User: The target is a bacterial DUF2958 domain-containing protein: MAKLPALGSTSEIRDPIVQVKWFTPDSNWTWWVIEYDPESHIGYGLVHGLEQEFGTFYLDEVEEIRGSLGLPVERDLQFDPQPVSQVMNRA

The starting design is a 69-residue minibinder: NVKKRLIRQLMPLLRRLSKFRIPEAREVLKEAAQNIKKIKEMSDEEAEELAEEVAEEVEEVIAALEAAQ

Modelled complex:
């Protein structure tokens, strides 16, 4: 299945699965996406930037981000879905 | 684009809401996402009115959740 869990669908799961990783190749931001709504383009997951926090994000805004070399956000094609607890320990 | 600006202005509130990892907050997030879909389909004037309503609702929920902590 190519679709991600719907917004709110993992709310009672303590250690939900991160499905997709997006990152800035020329900065230090990472989005570990747990839920995504393709109609609103709103996602939910673990966001690492100035701090590491669970949060929501608007994909259209994320796609406009450019880092220090002017590079866009990229999807980590080698990332395998895994519990969010496992990405928290990879600082 | 007016609608893109309106959606971007809502996102700080939705991020604050997301910090409450409880089902009630997640239901409000889901409702906000449904309204963002509607905003994308409306006229600019209607979208401004709905965006303001969404912001007010989310702010009220955040305040209630913060008071309950």
């Amino acid at each position: 299945m190519a679709k991600l869990p719907a917004l709110g669908s993992t709310s009672e799961i303590r250690d939900p699965i991160v499905q997709v990783k997006w990152f800035t190749p020329d900065s230090n931001w990472t989005w570990w996406v747990i839920e995504y709504d393709p109609e609103s383009h709103i996602g939910y997951g673990l966001v690492h930037g100035l701090e590491q926090e669970f949060g929501t994000f608007y994909l259209d805004e994320v796609e406009e981000i450019r880092g220090s070399l002017g590079l866009p956000v990229e999807r980590d094609l080698q990332f395998d879905p895994q519990p969010v607890s496992q990405v928290m320990n990879r600082a | 684009n007016v609608k893109k600006r309106l959606i971007r202005q809502l996102m700080p509130l939705l991020r604050r809401l997301s910090k409450f990892r409880i089902p009630e907050a997640r239901e409000v997030l889901k409702e906000a996402a449904q309204n963002i879909k509607k905003i994308k389909e409306m006229s600019d004037e209607e979208a401004e009115e709905l965006a303001e309503e969404v912001a007010e609702e989310v702010e009220e929920v955040i305040a209630a959740l913060e008071a309950a902590q």

How does it sit on the target?

Model: The model cannot place it with confidence. All structures and binding changes here are computed predictions, not experimental observations.

User: Would you expect weaker binding from a candidate with K30Q and K40R?

Model: No, comparable binding is predicted. In the binder's second helix, Q30 hydrogen-bonds to the backbone of target L7. R40 lies against target S40 and H41, hydrogen-bonds to H41 and Y58, and forms a salt bridge with D60. These contacts bring no clear gain, so the starting design remains the current lead.

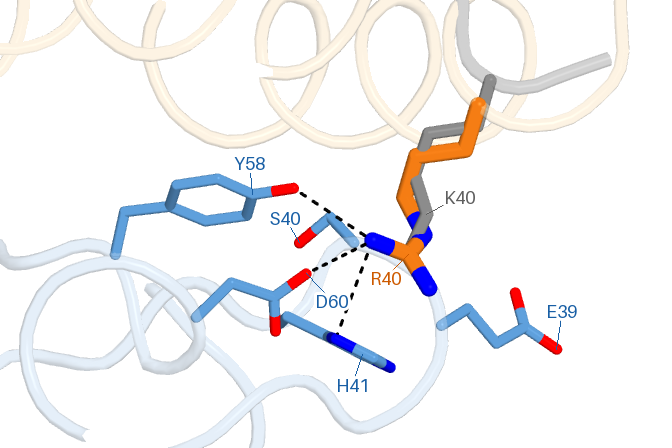
K40R near target H41, Y58 and D60, with the old side chain gray, the new one orange and target residues blue. In every panel, a dashed line is a polar contact in that particular model; the text goes by what most predictions agree on, which may be fewer bonds.

User: Evaluate the effect of R8I, K40R and I62L on affinity.

Model: Predicted affinity increases, and this becomes the current lead. I8, in the first helix, rests against target Y58 and E61, plausibly because an aliphatic side chain suits the tyrosine ring. R40 lies against target S40 and H41, hydrogen-bonding to H41 and the E39 backbone. L62, in the third helix, makes no lasting target contact. The replacements arrive together, so none can take sole credit.

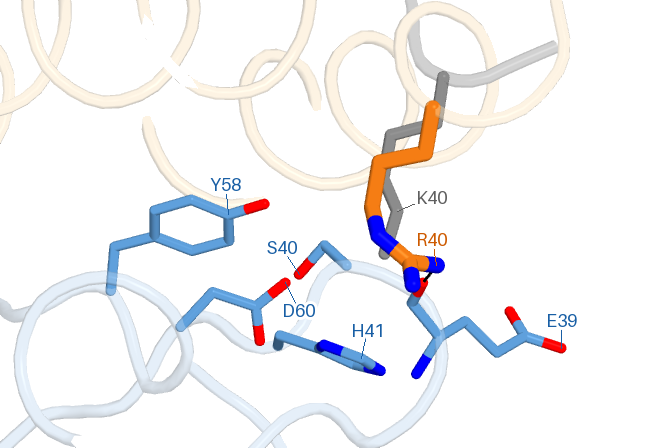
K40R with target E39, S40 and H41.

User: Which binds more tightly, the current lead or a candidate with A33S and K37N?

Model: The current lead, by prediction. In its second helix, A33 grazes target L7, D37 and S40, while K37 forms a salt bridge with target E39. The candidate has no reliable placement. Neutral asparagine cannot keep that charge pairing, which may contribute.

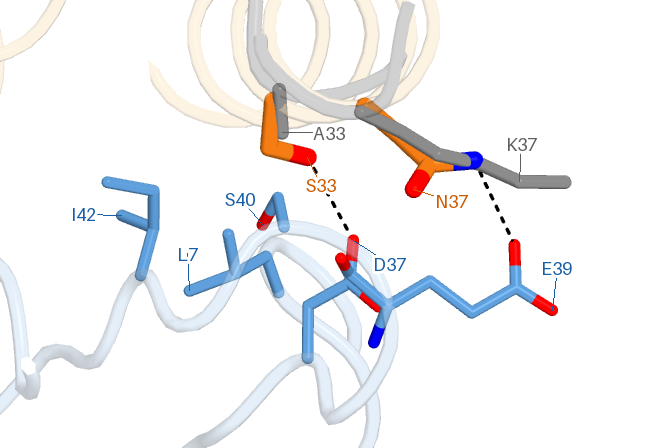
A33S and K37N near target L7, D37, E39 and S40.

User: Would R21V, R26H and L29M be worth keeping?

Model: No, predicted binding declines sharply. In the lead, binder loop residue R21 brushes target S11, I13 and Y44. In the second helix, R26 lies against target G8 and S11 and pairs with E35, while L29 contacts target T56. The candidate has no dependable pose, perhaps because it removes two positive charges near an acidic surface.

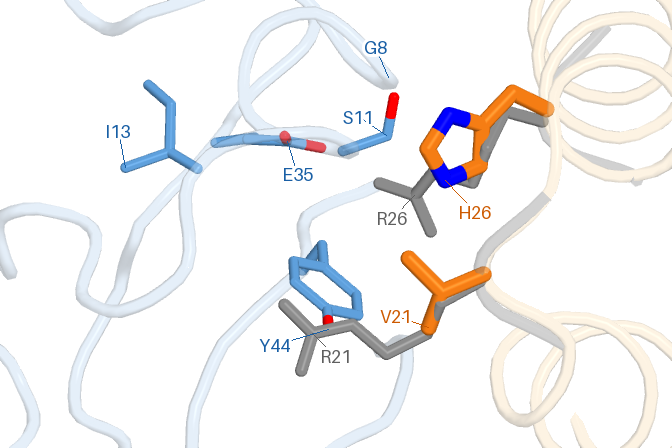
R26H and R21V laid onto the earlier design's pose, near target G8, S11, E35 and Y44.

User: Do L14E and R21E make a better or a worse binder?

Model: A much worse one, the model predicts, and its placement becomes uncertain. First-helix L14 only grazes target T56, and R21's contacts are similarly light, so lost contacts explain little. Adding two carboxylates near an already acidic target may cause repulsion.

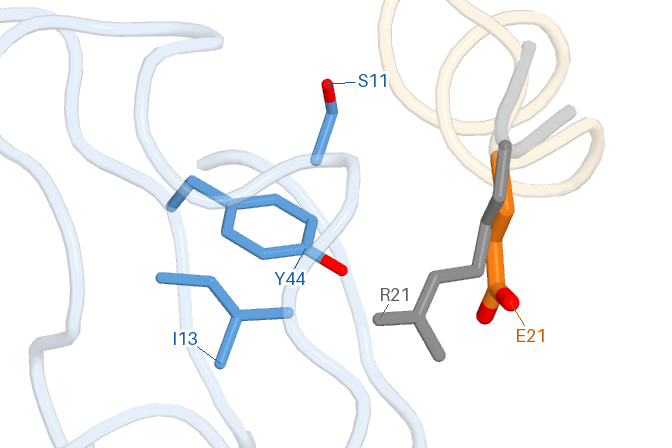
R21E laid onto the earlier design's pose, near target S11, I13 and Y44.

User: What would you expect K30Q alone to do to binding?

Model: It is predicted to strengthen it greatly, making this the current lead. K30 has no stable target contact, whereas Q30 hydrogen-bonds to the backbone of target L7, a job that suits a neutral amide. Elsewhere, binder K19 and R21 gain hydrogen bonds to the backbones of target F54 and I13, respectively, and R26 pairs with target E12. The earlier candidate containing Q30 lacks I8 and L62, so the benefit seems to depend on context.

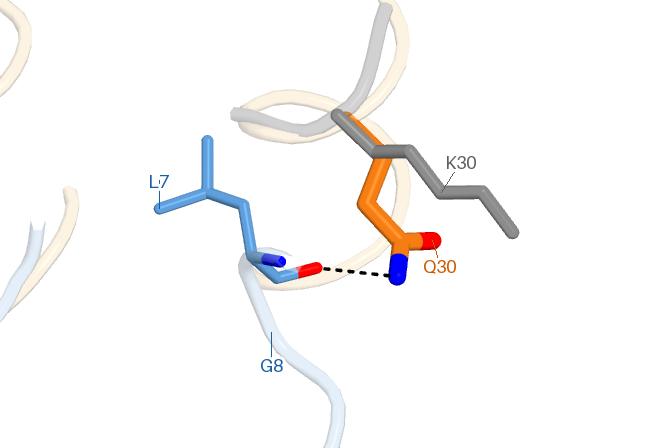
K30Q beside target L7 and G8.

User: Would you expect weaker binding with L14F and S18G?

Model: Yes, much weaker binding is predicted, with no trustworthy pose. In the lead's first helix, L14 makes a backbone hydrogen bond to target T56, and S18 sits against target Y44. Glycine removes that side chain and may loosen the helix, while phenylalanine adds bulk.

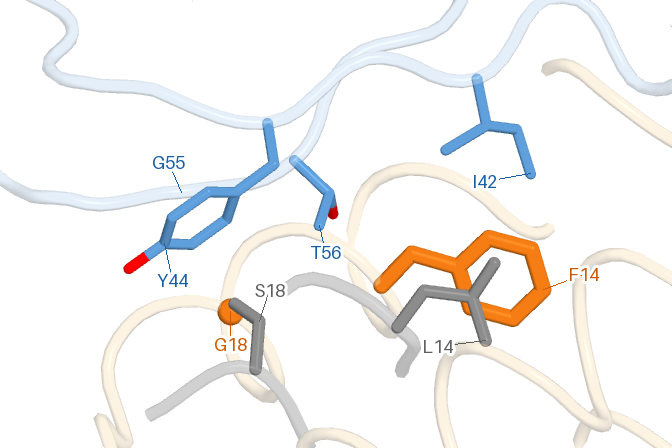
S18G and L14F near target Y44, G55 and T56.

User: How do R26V and Q34R affect affinity?

Model: Predicted affinity increases, giving a new current lead. V26 keeps the contact with target G8 but gives up arginine's hydrogen bond to S11 and salt bridge with E12. Binder R21 trades its backbone hydrogen bonds to target S11 and I13 for a salt bridge with E35 and packing against Y44. Compact valine may leave R21 room to settle. Second-helix position 34 makes no persistent contact before or after, though an indirect contribution remains possible.

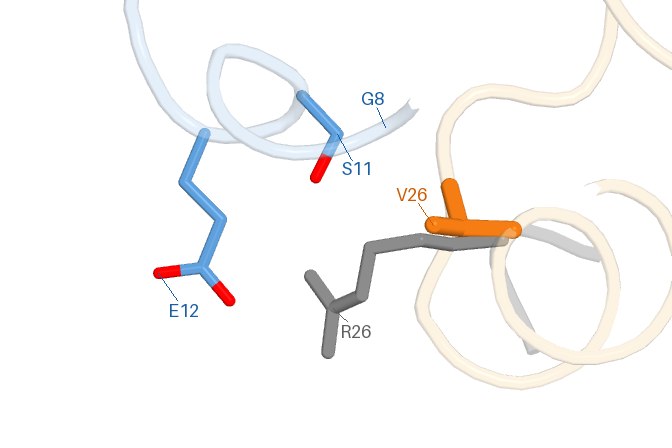
R26V beside target G8, S11 and E12.

User: Compare a candidate carrying L14F and R40K with the current lead. Which binds more tightly?

Model: The current lead is predicted to. F14 retains the backbone hydrogen bond to target T56. K40 keeps the hydrogen bonds to target E39 and H41 but loses arginine's packing against S40 and H41. Binder I36 also leaves target I42, while K4 gains contact with target D60. Looser packing may matter, but either replacement could be responsible.

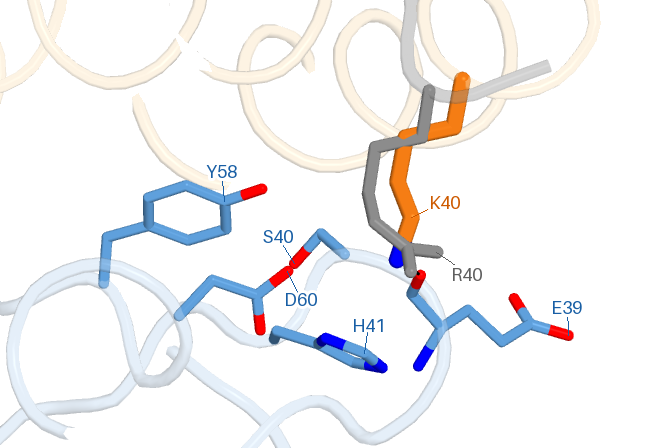
R40K with target E39, S40 and H41.

User: If I8R, K19R and R40E were adopted, would they help binding?

Model: No, computed binding falls steeply. R8 still contacts target Y58 and E61. In the first helix, R19 keeps lysine's salt bridge with target E53 but loses its hydrogen bond to the F54 backbone. E40 exchanges the contacts with target E39, S40 and H41 for a hydrogen bond to Y58, and sits near negatively charged D60. That repulsion is a plausible contributor.

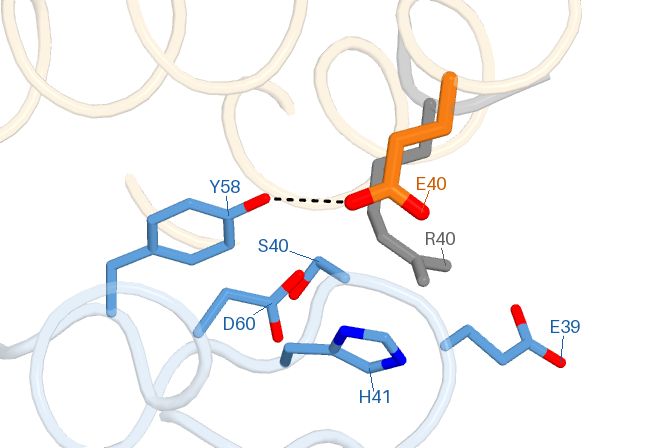
R40E near target H41, Y58 and D60.

User: Does K19R by itself make a better or a worse binder?

Model: Neither; predicted binding stays comparable, and the lead keeps K19. R19 only brushes target E53, losing the salt bridge and the hydrogen bond to F54. Those bonds seem dispensable here, which points toward I8R or R40E as the trouble in the previous candidate.

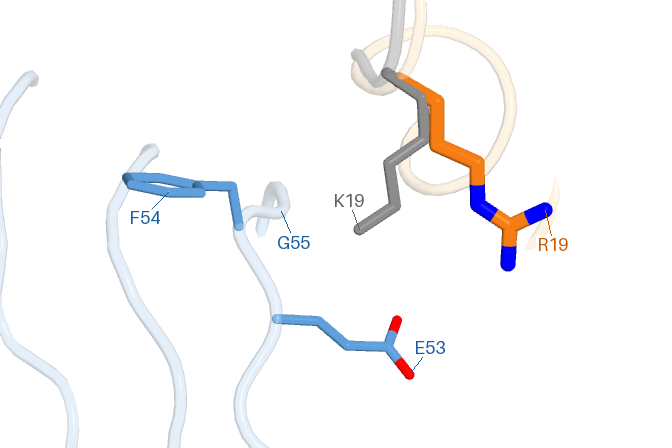
K19R beside target E53, F54 and G55.

User: What would you expect from L17A, I22N and R40E?

Model: Much weaker binding is predicted. Binder positions 17, in the first helix, and 22, in the following loop, have no regular target contact either way, though losing their hydrophobic bulk could unsettle the fold. E40 loses arginine's contacts and merely grazes target Y58. Binder L29 and I36 also lose their packing against target L7 and I42, respectively. Glutamate at 40 is again suspect, but not isolated.

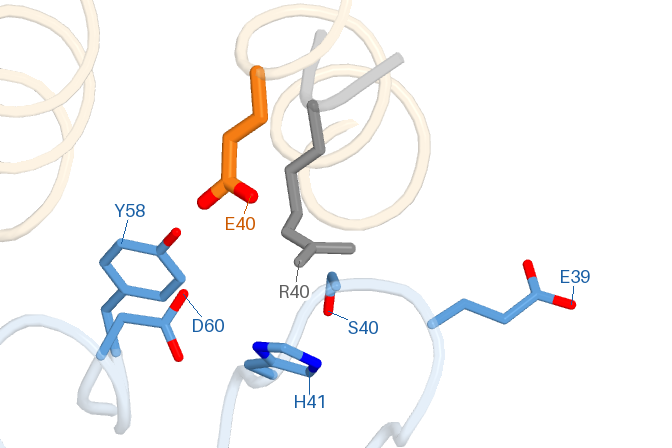
R40E with target E39, S40, H41 and Y58.

User: Should L14F alone bind less well than the current lead?

Model: Yes, weaker binding is expected. The backbone hydrogen bond to target T56 persists, and binder R5 even gains a salt bridge with target E64, so the contacts do not explain the decline. It does mean that the L14F and R40K result need not reflect any cost from lysine.

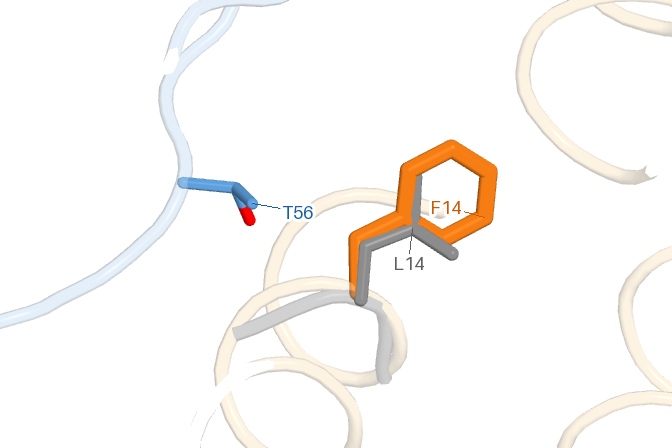
L14F beside target T56.

User: Evaluate the effect of V26F on affinity.

Model: Predicted affinity drops sharply. F26 reaches beyond target G8 to S11 and Y44. Binder R21 gains a hydrogen bond to Y44 but loses its salt bridge with target E35, and binder L29 comes off target L7. The ring probably crowds its neighbors, costing more than its added contacts return.

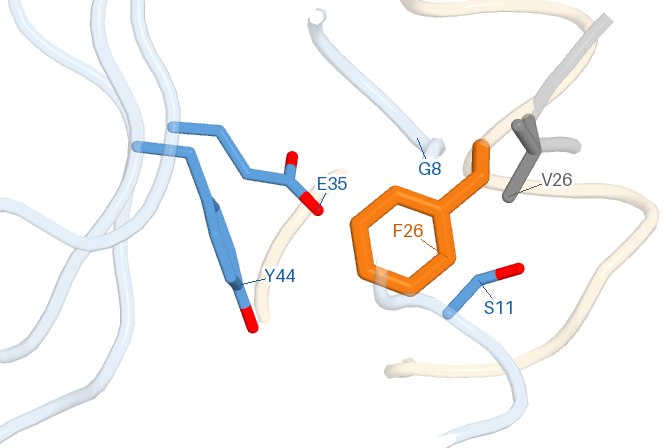
V26F near target G8, S11, E35 and Y44.

User: Which is the tighter binder, the current lead or a candidate with S18H, R21K and K37Y?

Model: The current lead, by a wide predicted margin. There, S18 meets target Y44, R21 contacts target S11, Y44 and E35, and K37 lies against target E39. The candidate cannot be placed reliably. Histidine may be too bulky, lysine lacks arginine's flat guanidinium group, and tyrosine removes a charge, but their effects cannot be separated.

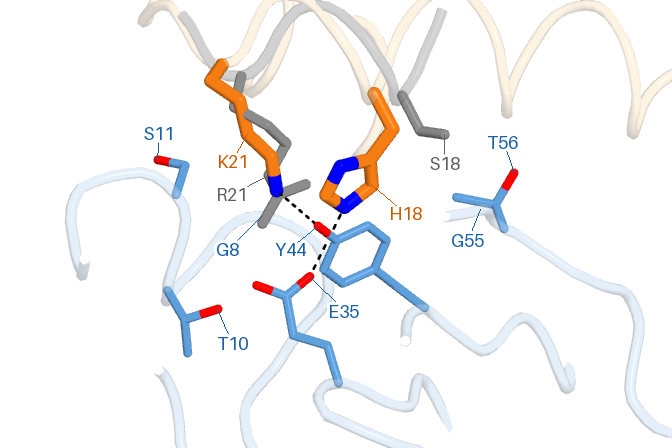
S18H and R21K near target S11, E35, Y44 and T56.

User: Are I7L, I8T and I36L worth adopting?

Model: No, modelled binding declines greatly. First-helix L7 still meets target Y58, but T8 swaps packing against Y58 and E61 for a hydrogen bond to E61. Second-helix L36 keeps target I42 and loses S40. Binder L14 also loses its bond to target T56, and R40 its packing against target S40. A polar contact seems a poor exchange for covering the tyrosine, though all three replacements may contribute.

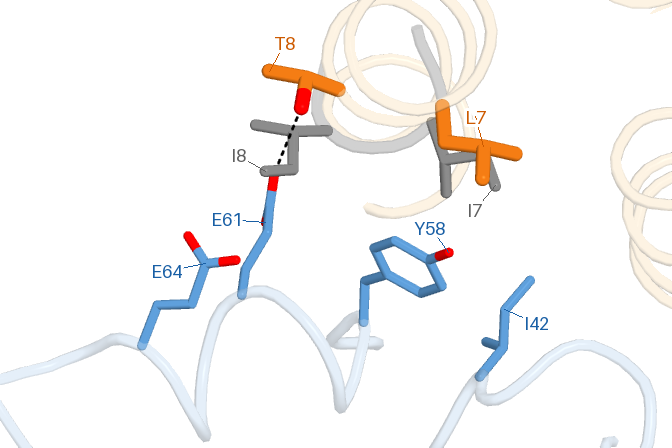
I8T and I7L near target Y58 and E61.

User: Is the binder better or worse with S18L and R40T?

Model: Far worse, the model predicts. L18 reaches target T56 as well as Y44, but binder M11 and L14 lose their T56 contacts. Binder R21 leaves target S11 and gains a hydrogen bond to Y44. Short T40 holds no lasting target contact. Crowding at 18 and lost reach at 40 could both contribute.

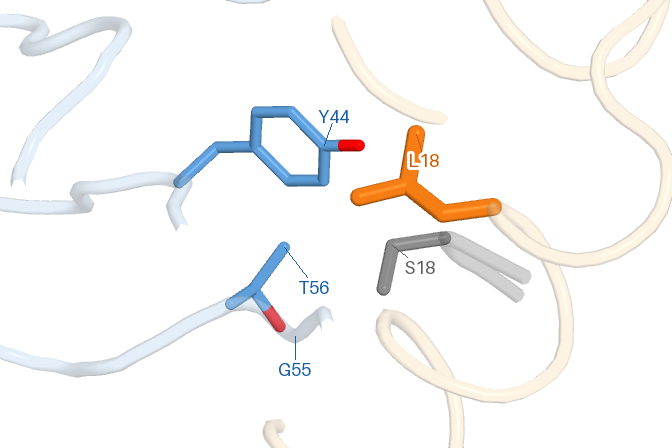
S18L near target Y44, G55 and T56.

User: What would you expect K19M and R21Q to do to binding?

Model: They are expected to weaken it greatly. M19 leaves target E53 and F54 for S11. Q21 leaves target S11, Y44 and E35, instead touching G8 and hydrogen-bonding to the L7 backbone. Binder L14 loses its bond to target T56, while R40 gains a salt bridge with target D60. Removing both positive charges appears to shift the whole pose.

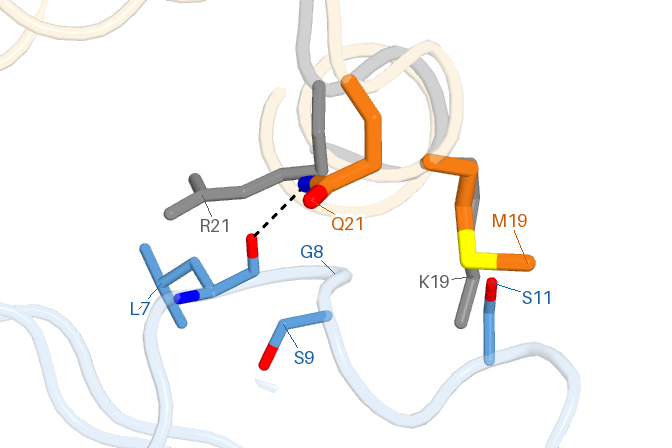
R21Q and K19M near target L7, G8 and S11, with the old binder laid onto the new pose.

User: Which design is best overall, and what does this target want?

Model: The best carries R8I, R26V, K30Q, Q34R, K40R and I62L. It has a confidently modelled interface and is predicted to bind far better than the starting design: NVKKRLIIQLMPLLRRLSKFRIPEAVEVLQEAARNIKKIREMSDEEAEELAEEVAEEVEEVLAALEAAQ

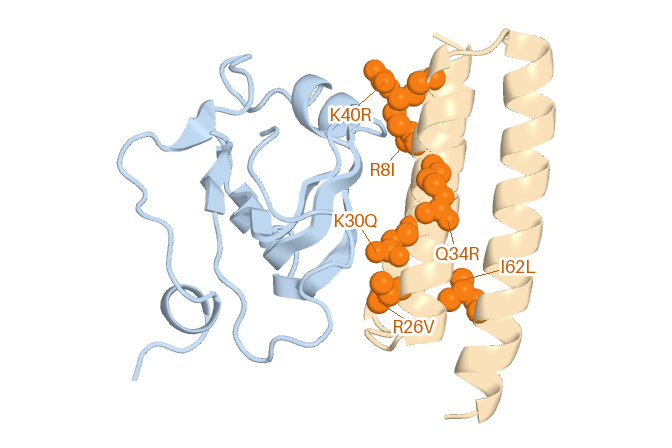
The final complex, with the target pale blue, the binder pale orange and side chains that differ from the start as orange spheres.

The predictions favor hydrophobic side chains at binder positions 7, 8 and 11 around target Y58, at 29 against target L7 and T56, and at 36 against target I42. They favor leucine over phenylalanine at 14, where the binder's L14 and R15 make backbone hydrogen bonds to target T56. The clearest single gain is glutamine at 30, bonding to the target's L7 backbone.

Around the acidic rim, they favor positive charge: binder R21 at target E35, R40 by target E39 and H41, and lysine or arginine at 19 near target E53. Compact V26 and S18 seem to leave their neighbors room. They disfavor phenylalanine at 26 and, on evidence from combined replacements only, glutamate at 14, 21 or 40, glycine or bulky residues at 18, and polar residues at 8.